Interviewer: The target is a bacterial DUF177 domain-containing protein, possibly just one domain of it: MKLLSPYLIKFSGLREGMHIYNYELGNKFFKNFDYYDFLDAKLFAKLELEKQSTLLNLKFTFYGEIEVQCDVSMENFTLDMKTDHSVVVKFKDDIISTDDKVIFLPAASHSIDVSHLIYESIILAVPQKKVHPGIENGSLKSDIVKKLEALKPKKNFKEKTDPRWDKLKDLL

The starting binder is a 73-residue minibinder: MSEFRRFLRIIFRLMRKYKDSSEKFEKLRRLMRRAFRFMYNLLYFPNREKAEELADEELEEFIEELIEIVRSQ

Predicted starting complex, target first:
């Protein structure tokens, strides 16, 4: 996966201290990550980058709207999104970690692409259930909702088999 | 790296399937968070042959965790 060049920050030339970056995130951004669950997106990211002598502190704030399909009625509606994420960037070769609070870049790094961090933070913040407010308060017809639930198709997993996936076929 | 993209697609499907189970949904979300971070670190790993080796090794652990989540009560 190639890094998205508008989101590349060349931090080696920055003075120590705070730097602010702002991003607009529309449909094209999420399609570049092969993410299609948003019918429309109008999101904004603010990055507060603090450059220190041996590390970077990143604080992301996200806000805006996404258009999604209701999980029950299949109707489209708009959700407000607001979330944040903080991460420390350390410079050390050959470290692989799953800790979401830390990123390790090679010691000789001069730049960071923040596009993956932005994408991941937004995706992790999407609500578990996406339900139109009208269904929650009973304003939509319940028989239409029940008919739509009955019509939901089963999805079969059909991708070429790596043996590691065989255990999952019956569970999908 | 392509197998990790497949892993993520499976998680997205399972999160939709288990949207009515807060426990399983949150376990899948935590697993997805760890997978995102692992993939990010691999993007910056200099030796690409070694990175593919590490990806293969770690993917097996991720798949086993996924199976445990799906089979849990």
């Amino acid at each position: 996966m190639k890094l998205l060049s508008p989101y590349l920050i060349k931090f080696s030339g920055l003075r120590e201290g705070m730097h602010i970056y702002n991003y607009e995130l529309g449909n094209k951004f999420f399609k570049n990550f092969d993410y299609y669950d948003f019918l429309d997106a109008k999101l904004f990211a603010k990055l507060e980058l603090e450059k220190q002598s041996t590390l970077l502190n990143l604080k992301f704030t996200f806000y805006g709207e996404i258009e999604v399909q209701c999980d029950v009625s299949m109707e489209n509606f708009t959700l407000d999104m607001k979330t944040d994420h903080s991460v420390v960037v350390k410079f050390k070769d050959d470290i692989i970690s799953t800790d979401d609070k830390v990123i390790f870049l090679p010691a000789a790094s001069h730049s960071i692409d923040v596009s993956h961090l932005i994408y991941e933070s937004i995706i992790l913040a999407v609500p578990q259930k996406k339900v139109h407010p009208g269904i929650e308060n009973g304003s939509l017809k319940s028989d239409i909702v029940k008919k739509l639930e009955a019509l939901k198709p089963k999805k079969n997993f059909k991708e070429k088999t790596d043996p590691r996936w065989d255990k999952l076929k019956d569970l999908l | 790296m392509s197998e990790f993209r497949r892993f993520l697609r499976i998680i997205f499907r399972l999160m939709r399937k288990y949207k009515d189970s807060s426990e399983k949904f949150e376990k899948l979300r935590r697993l997805m968070r760890r997978a995102f971070r692992f993939m990010y670190n691999l993007l910056y790993f200099p030796n690409r042959e070694k990175a593919e080796e590490l990806a293969d090794e770690e993917l097996e652990e991720f798949i086993e965790e996924l199976i445990e989540i799906v089979r849990s009560q």

Where do they meet?

Designer: The binder's second helix lies against the target's helix around His116 to Leu124, the strand carrying Ile103 and the loop from Asp94 to Asp100. Its first and third helices contact the target's C-terminal stretch around Trp165. All the structures and outcomes here come from computation, and none from experiment.

Interviewer: What does the binder mutation Arg71Glu do?

Designer: Computed binding stays about level. In the third helix, Arg71 only grazes the target's Leu171, whereas glutamate rests against it. Reversing the charge makes little difference, so the starting design remains the reference.

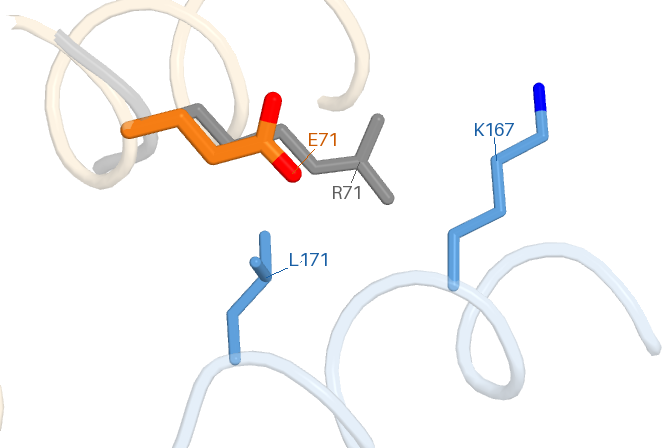
Arg71Glu near the target's Lys167 and Leu171, with the old side chain gray, the new one orange and target residues blue. Only one of the repeated predictions is pictured each time, with dashes for its possible hydrogen bonds; the description keeps to bonds found in a majority of the models.

Interviewer: And Phe45Tyr?

Designer: It is expected neither to help nor to hurt, and isn't kept. Either ring, in the loop after the second helix, lies against the target's Asp94 and Ile96. The added hydroxyl finds no hydrogen-bonding partner on the target.

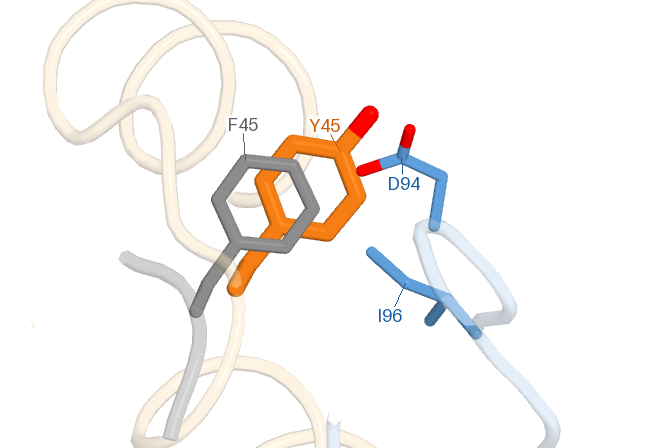
Phe45Tyr beside the target's Asp94 and Ile96.

Interviewer: How about Lys19Arg/Asp20Tyr?

Designer: The pair leaves computed binding much as it is. Both sit in the loop after the first helix. Arg19 keeps lysine's backbone hydrogen bond to the target's Gln128 and adds a salt bridge to Asp71. Tyr20 gives up aspartate's salt bridge to the target's Lys129, leaning on that residue and Val145 instead. A gain and a loss may cancel, and the reference stands.

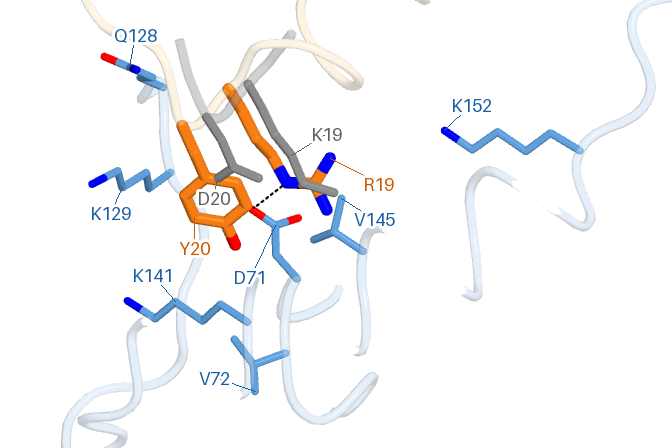
Lys19Arg/Asp20Tyr with target residues including Asp71, Gln128, Lys129 and Val145.

Interviewer: What happens with Arg29Met/Glu64Asn?

Designer: Computed binding goes down sharply, and the binder can no longer be placed reliably. In the reference, Arg29 in the second helix only brushes the target's Leu124, Val126 and Gln128, and Glu64 in the third hardly reaches Lys167. Such light contacts don't explain the drop, and neither mutation can be singled out.

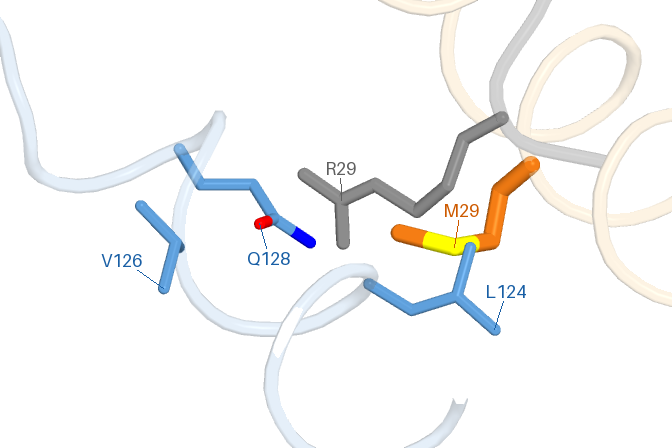
Arg29Met with the target's Leu124, Val126 and Gln128.

Interviewer: And Lys19Ile/Phe36Tyr?

Designer: That is expected to hurt badly, with no dependable binding arrangement. Isoleucine removes the positive charge beside the target's Asp71. Phe36, in the second helix, nestles among the target's Tyr119, Glu120, Ile123 and Leu124, where an extra hydroxyl might be crowded or buried without a partner. Either mutation could be responsible, and both are dropped.

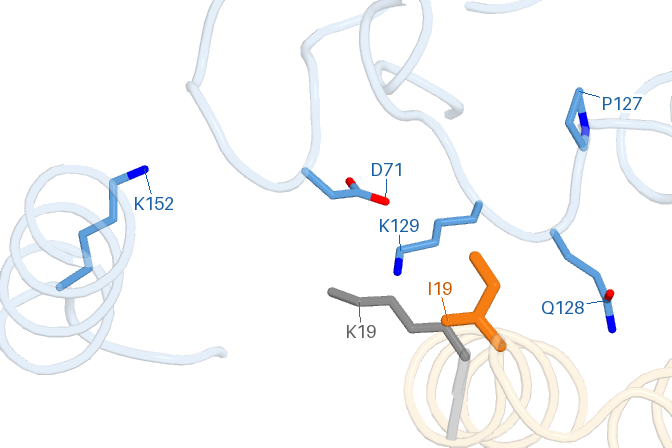
Lys19Ile with target residues including Asp71, Gln128 and Lys152.

Interviewer: What about Phe38Gln/Asp56Trp?

Designer: Computed binding goes down. Phe38 in the second helix covers the target's Ile96 and Thr98, while glutamine scarcely reaches Ile96 and Ser97. In the third helix, Trp56 touches the target's Asp162, Arg164 and Trp165, but loses aspartate's salt bridge and backbone hydrogen bond to Arg164. Lost hydrophobic cover and lost charge pairing are both plausible causes, and the reference is unchanged.

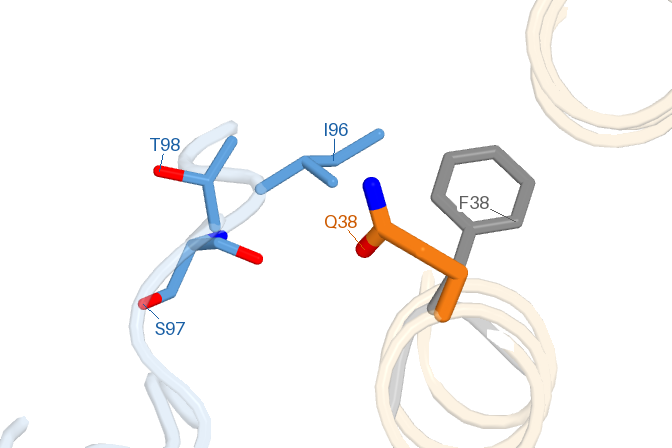
Phe38Gln beside the target's Ile96, Ser97 and Thr98.

Interviewer: How does Lys19Arg/Leu54Ile fare?

Designer: Computed binding goes up, and this design becomes the reference. Arg19 again forms the salt bridge with the target's Asp71 and keeps the backbone bond to Gln128, this time with Asp20 still in place. Ile54 in the third helix touches the target's Ile96, as leucine does. Arginine's broad charged group suits a carboxylate, but since the mutations come together, isoleucine's different shape may also contribute.

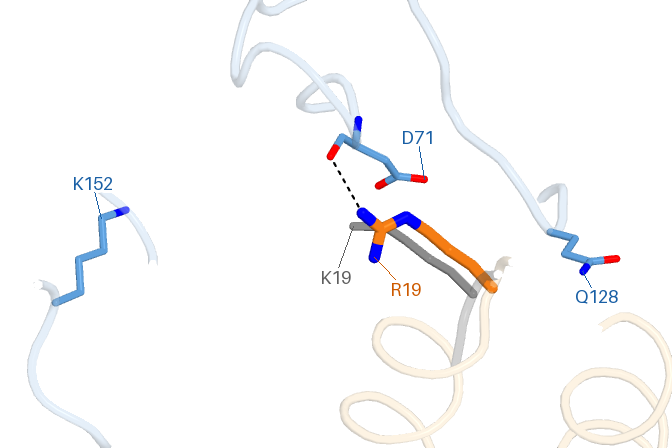
Lys19Arg with the target's Asp71, Gln128 and Lys152.

Interviewer: On that reference, what does Arg34Lys do?

Designer: There is no real shift in computed binding, so Arg34 stays. Both residues rest on the target's Thr98 from the second helix, and both offer a long, positively charged side chain.

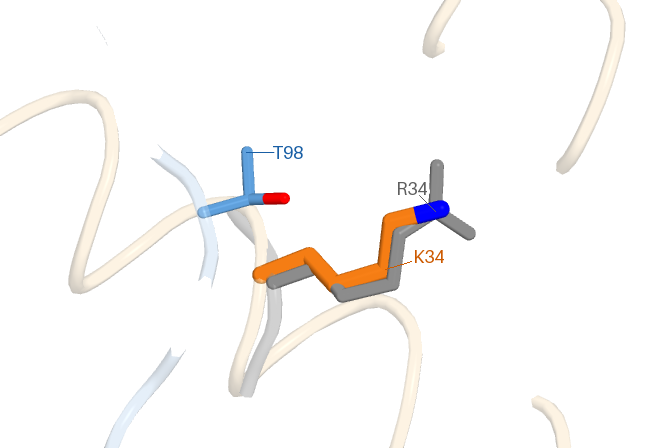
Arg34Lys beside the target's Thr98.

Interviewer: And Asn41Met?

Designer: The predicted effect is neutral, and it isn't adopted. Asn41 in the second helix touches the target's Ile96 and hydrogen-bonds to the backbone of Ser97. Methionine keeps only the Ile96 contact, and its greasier side chain may make up for the missing bond.

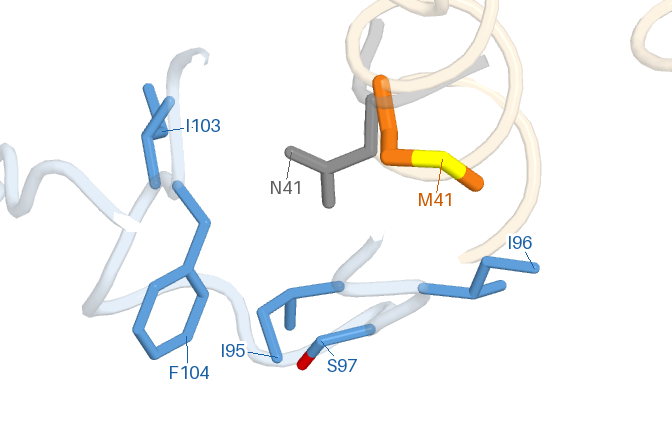
Asn41Met with target residues including Ile96, Ser97 and Ile103.

Interviewer: What comes of Glu3Asn?

Designer: Computed binding holds roughly steady. Glu3, early in the first helix, hydrogen-bonds to the target's Trp165 but sits near the like charge of Asp162. Asparagine removes that repulsion, bonds to Asp162 and lies against Trp165. The tidier chemistry brings no clear gain, so Glu3 stays.

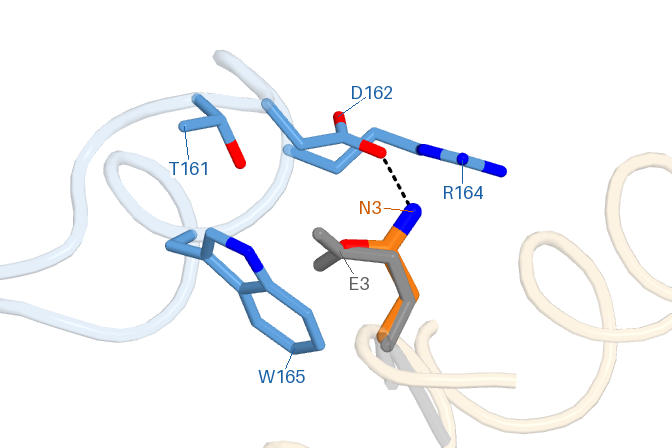
Glu3Asn with the target's Thr161, Asp162, Arg164 and Trp165.

Interviewer: How about Phe45Asp/Val70Ala?

Designer: A steep fall in computed binding rules it out, and the binder's position becomes uncertain. Aspartate replaces the ring lying on the target's Asp94 and Ile96, which would put a negative charge beside another and uncover a hydrophobic residue. That would fit with tyrosine being tolerated there. But alanine also shortens the third-helix side chain that touches the target's Leu171, so the blame can't be assigned.

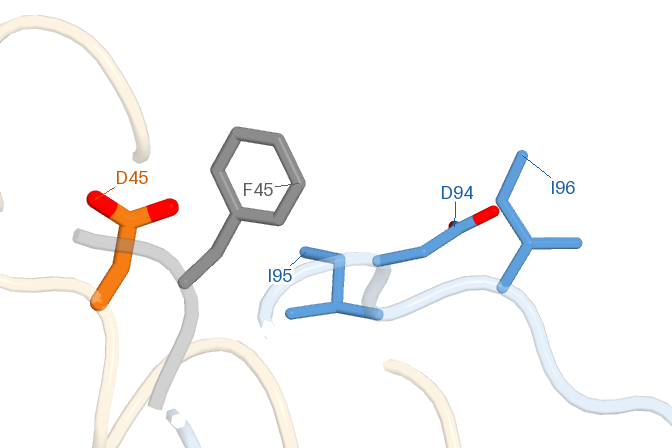
Phe45Asp with the target's Asp94, Ile95 and Ile96.

Interviewer: And Phe7Leu?

Designer: It makes little difference to computed binding and isn't carried forward. Both side chains reach from the first helix to the target's Trp165, so that contact apparently doesn't require an aromatic ring.

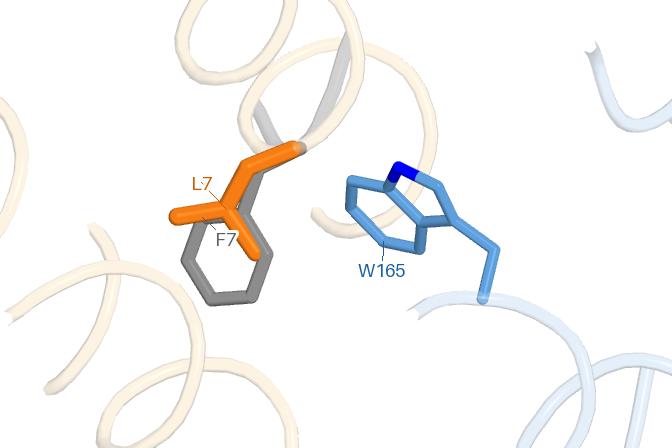
Phe7Leu beside the target's Trp165.

Interviewer: What does Phe25Trp do?

Designer: It is expected to help, and it joins the reference. Phe25, early in the second helix, lies on the target's Gln128, and the larger indole covers Pro127 as well. Nearby, the binder's Arg29 settles against the target's Leu124, and its hydrogen bond moves from the backbone of Val126 to that of Leu124. The gain probably reflects a closer fit along this stretch.

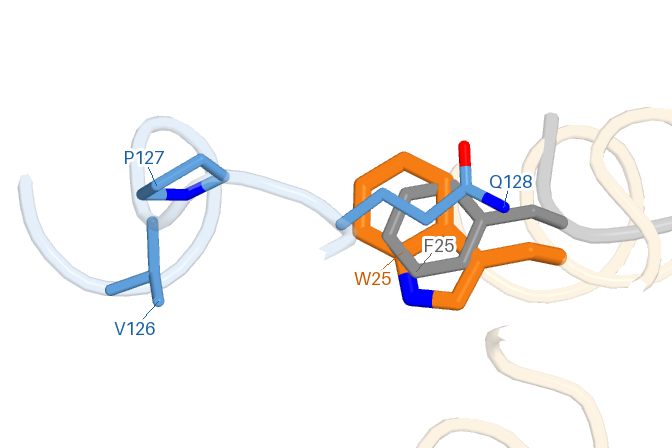
Phe25Trp with the target's Val126, Pro127 and Gln128.

Interviewer: And Phe12Trp/Ser22Ile?

Designer: Computed binding goes down a long way, so neither is kept. Phe12 in the first helix touches the target's Ile123, while tryptophan also reaches Tyr35 and Val126 and hydrogen-bonds to Asp37. At the start of the second helix, Ile22 still touches the target's Gln128 but loses serine's hydrogen bond to it. That loss, or crowding by the indole, might be the cause, though the contacts alone don't account for so large a fall.

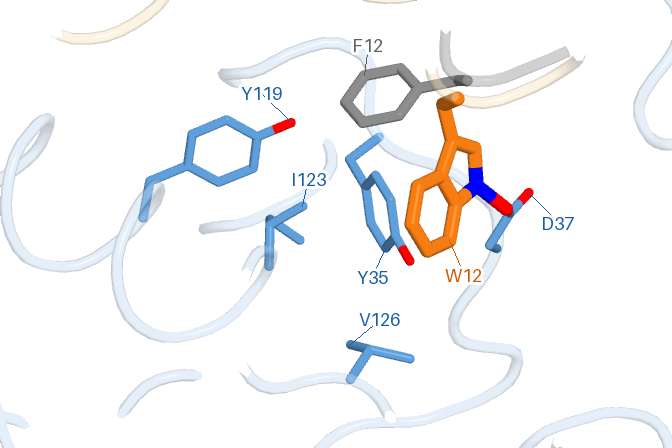
Phe12Trp with the target's Tyr35, Asp37, Tyr119, Ile123 and Val126.

Interviewer: What about Tyr40Phe?

Designer: With this one computed binding goes up, giving a new reference. Tyr40 in the second helix sits among the target's Ile103, His116 and Leu117 and hydrogen-bonds to the backbone of Asp113. Phenylalanine loses the bond, keeps the other contacts and adds Ile112. The pocket is largely hydrophobic, so burying the hydroxyl may cost more than its bond returns.

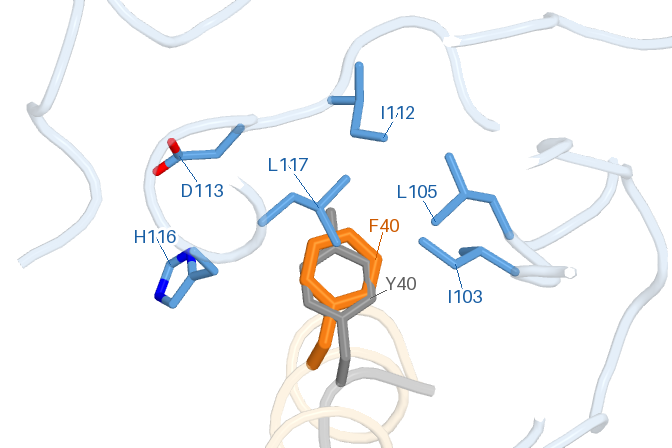
Tyr40Phe with target residues including Ile103, Ile112, Asp113, His116 and Leu117.

Interviewer: And Asn41Met/Ile63Met?

Designer: Computed binding is essentially unmoved, and the reference stays. Met41 again keeps the target's Ile96 and loses the bond to Ser97. Ile63 in the third helix has no consistent target contact in this reference, whereas methionine reaches Arg164, Trp165, Lys167 and Leu168. With Asn41Met neutral on its own earlier, those extra contacts seem to add little.

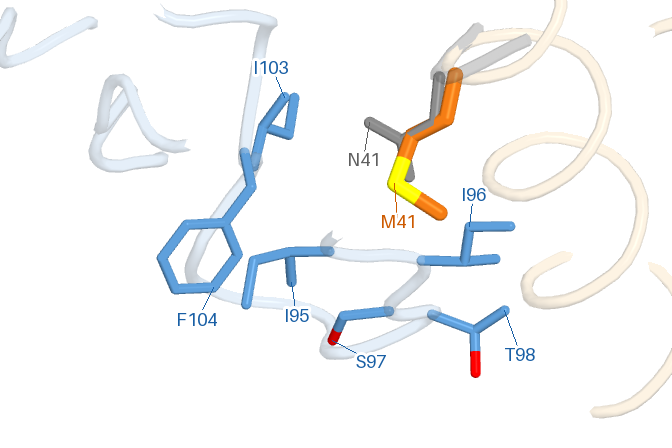
Asn41Met with target residues including Ile96, Ser97, Thr98 and Ile103.

Interviewer: Which design comes out best overall?

Designer: The one carrying Lys19Arg/Phe25Trp/Tyr40Phe/Leu54Ile: MSEFRRFLRIIFRLMRKYRDSSEKWEKLRRLMRRAFRFMFNLLYFPNREKAEEIADEELEEFIEELIEIVRSQ

Its computed binding is far above that of the starting design, and its interface is modelled with confidence.

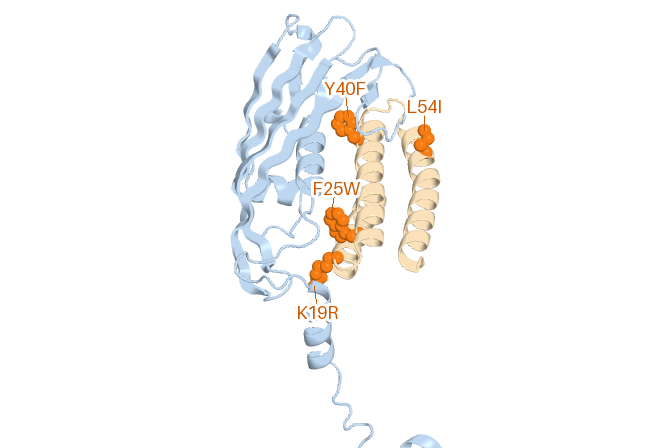
The whole final complex, with the target pale blue, the binder pale orange and the side chains that differ from the start as orange spheres.

Interviewer: So what does this target want from a binder?

Designer: The predictions favor a hydrophobic face on the binder's second helix. Phe40 fits the target's pocket of Ile103, Ile112, His116 and Leu117 better without a hydroxyl, and Trp25 offers a broad ring to Pro127 and Gln128. The binder's Phe12, Met32 and Phe36 gather around the target's Ile123, while Phe38, Phe45 and Ile54 cover Ile96.

Around these, the favored design pairs charges, binder first: Arg19 with Asp71, Arg16 with Asp37, Asp20 with Lys129 and Arg37 with Glu120. The binder's Ser22 and Arg29 add hydrogen bonds to the target's Gln128 and Leu124 backbone. Binder positions 3, 7, 34, 41 and 71 tolerate the substitutions tried, and extra contacts with the target's C-terminal stretch bring no clear predicted gain.

The predictions argue against polar replacements for the rings on Ile96, removing the positive charge at binder position 19 or 29, and adding bulk at 12, 22 or 36. Each of those warnings comes from a paired mutation, so they are less certain than the preferences for Trp25 and Phe40.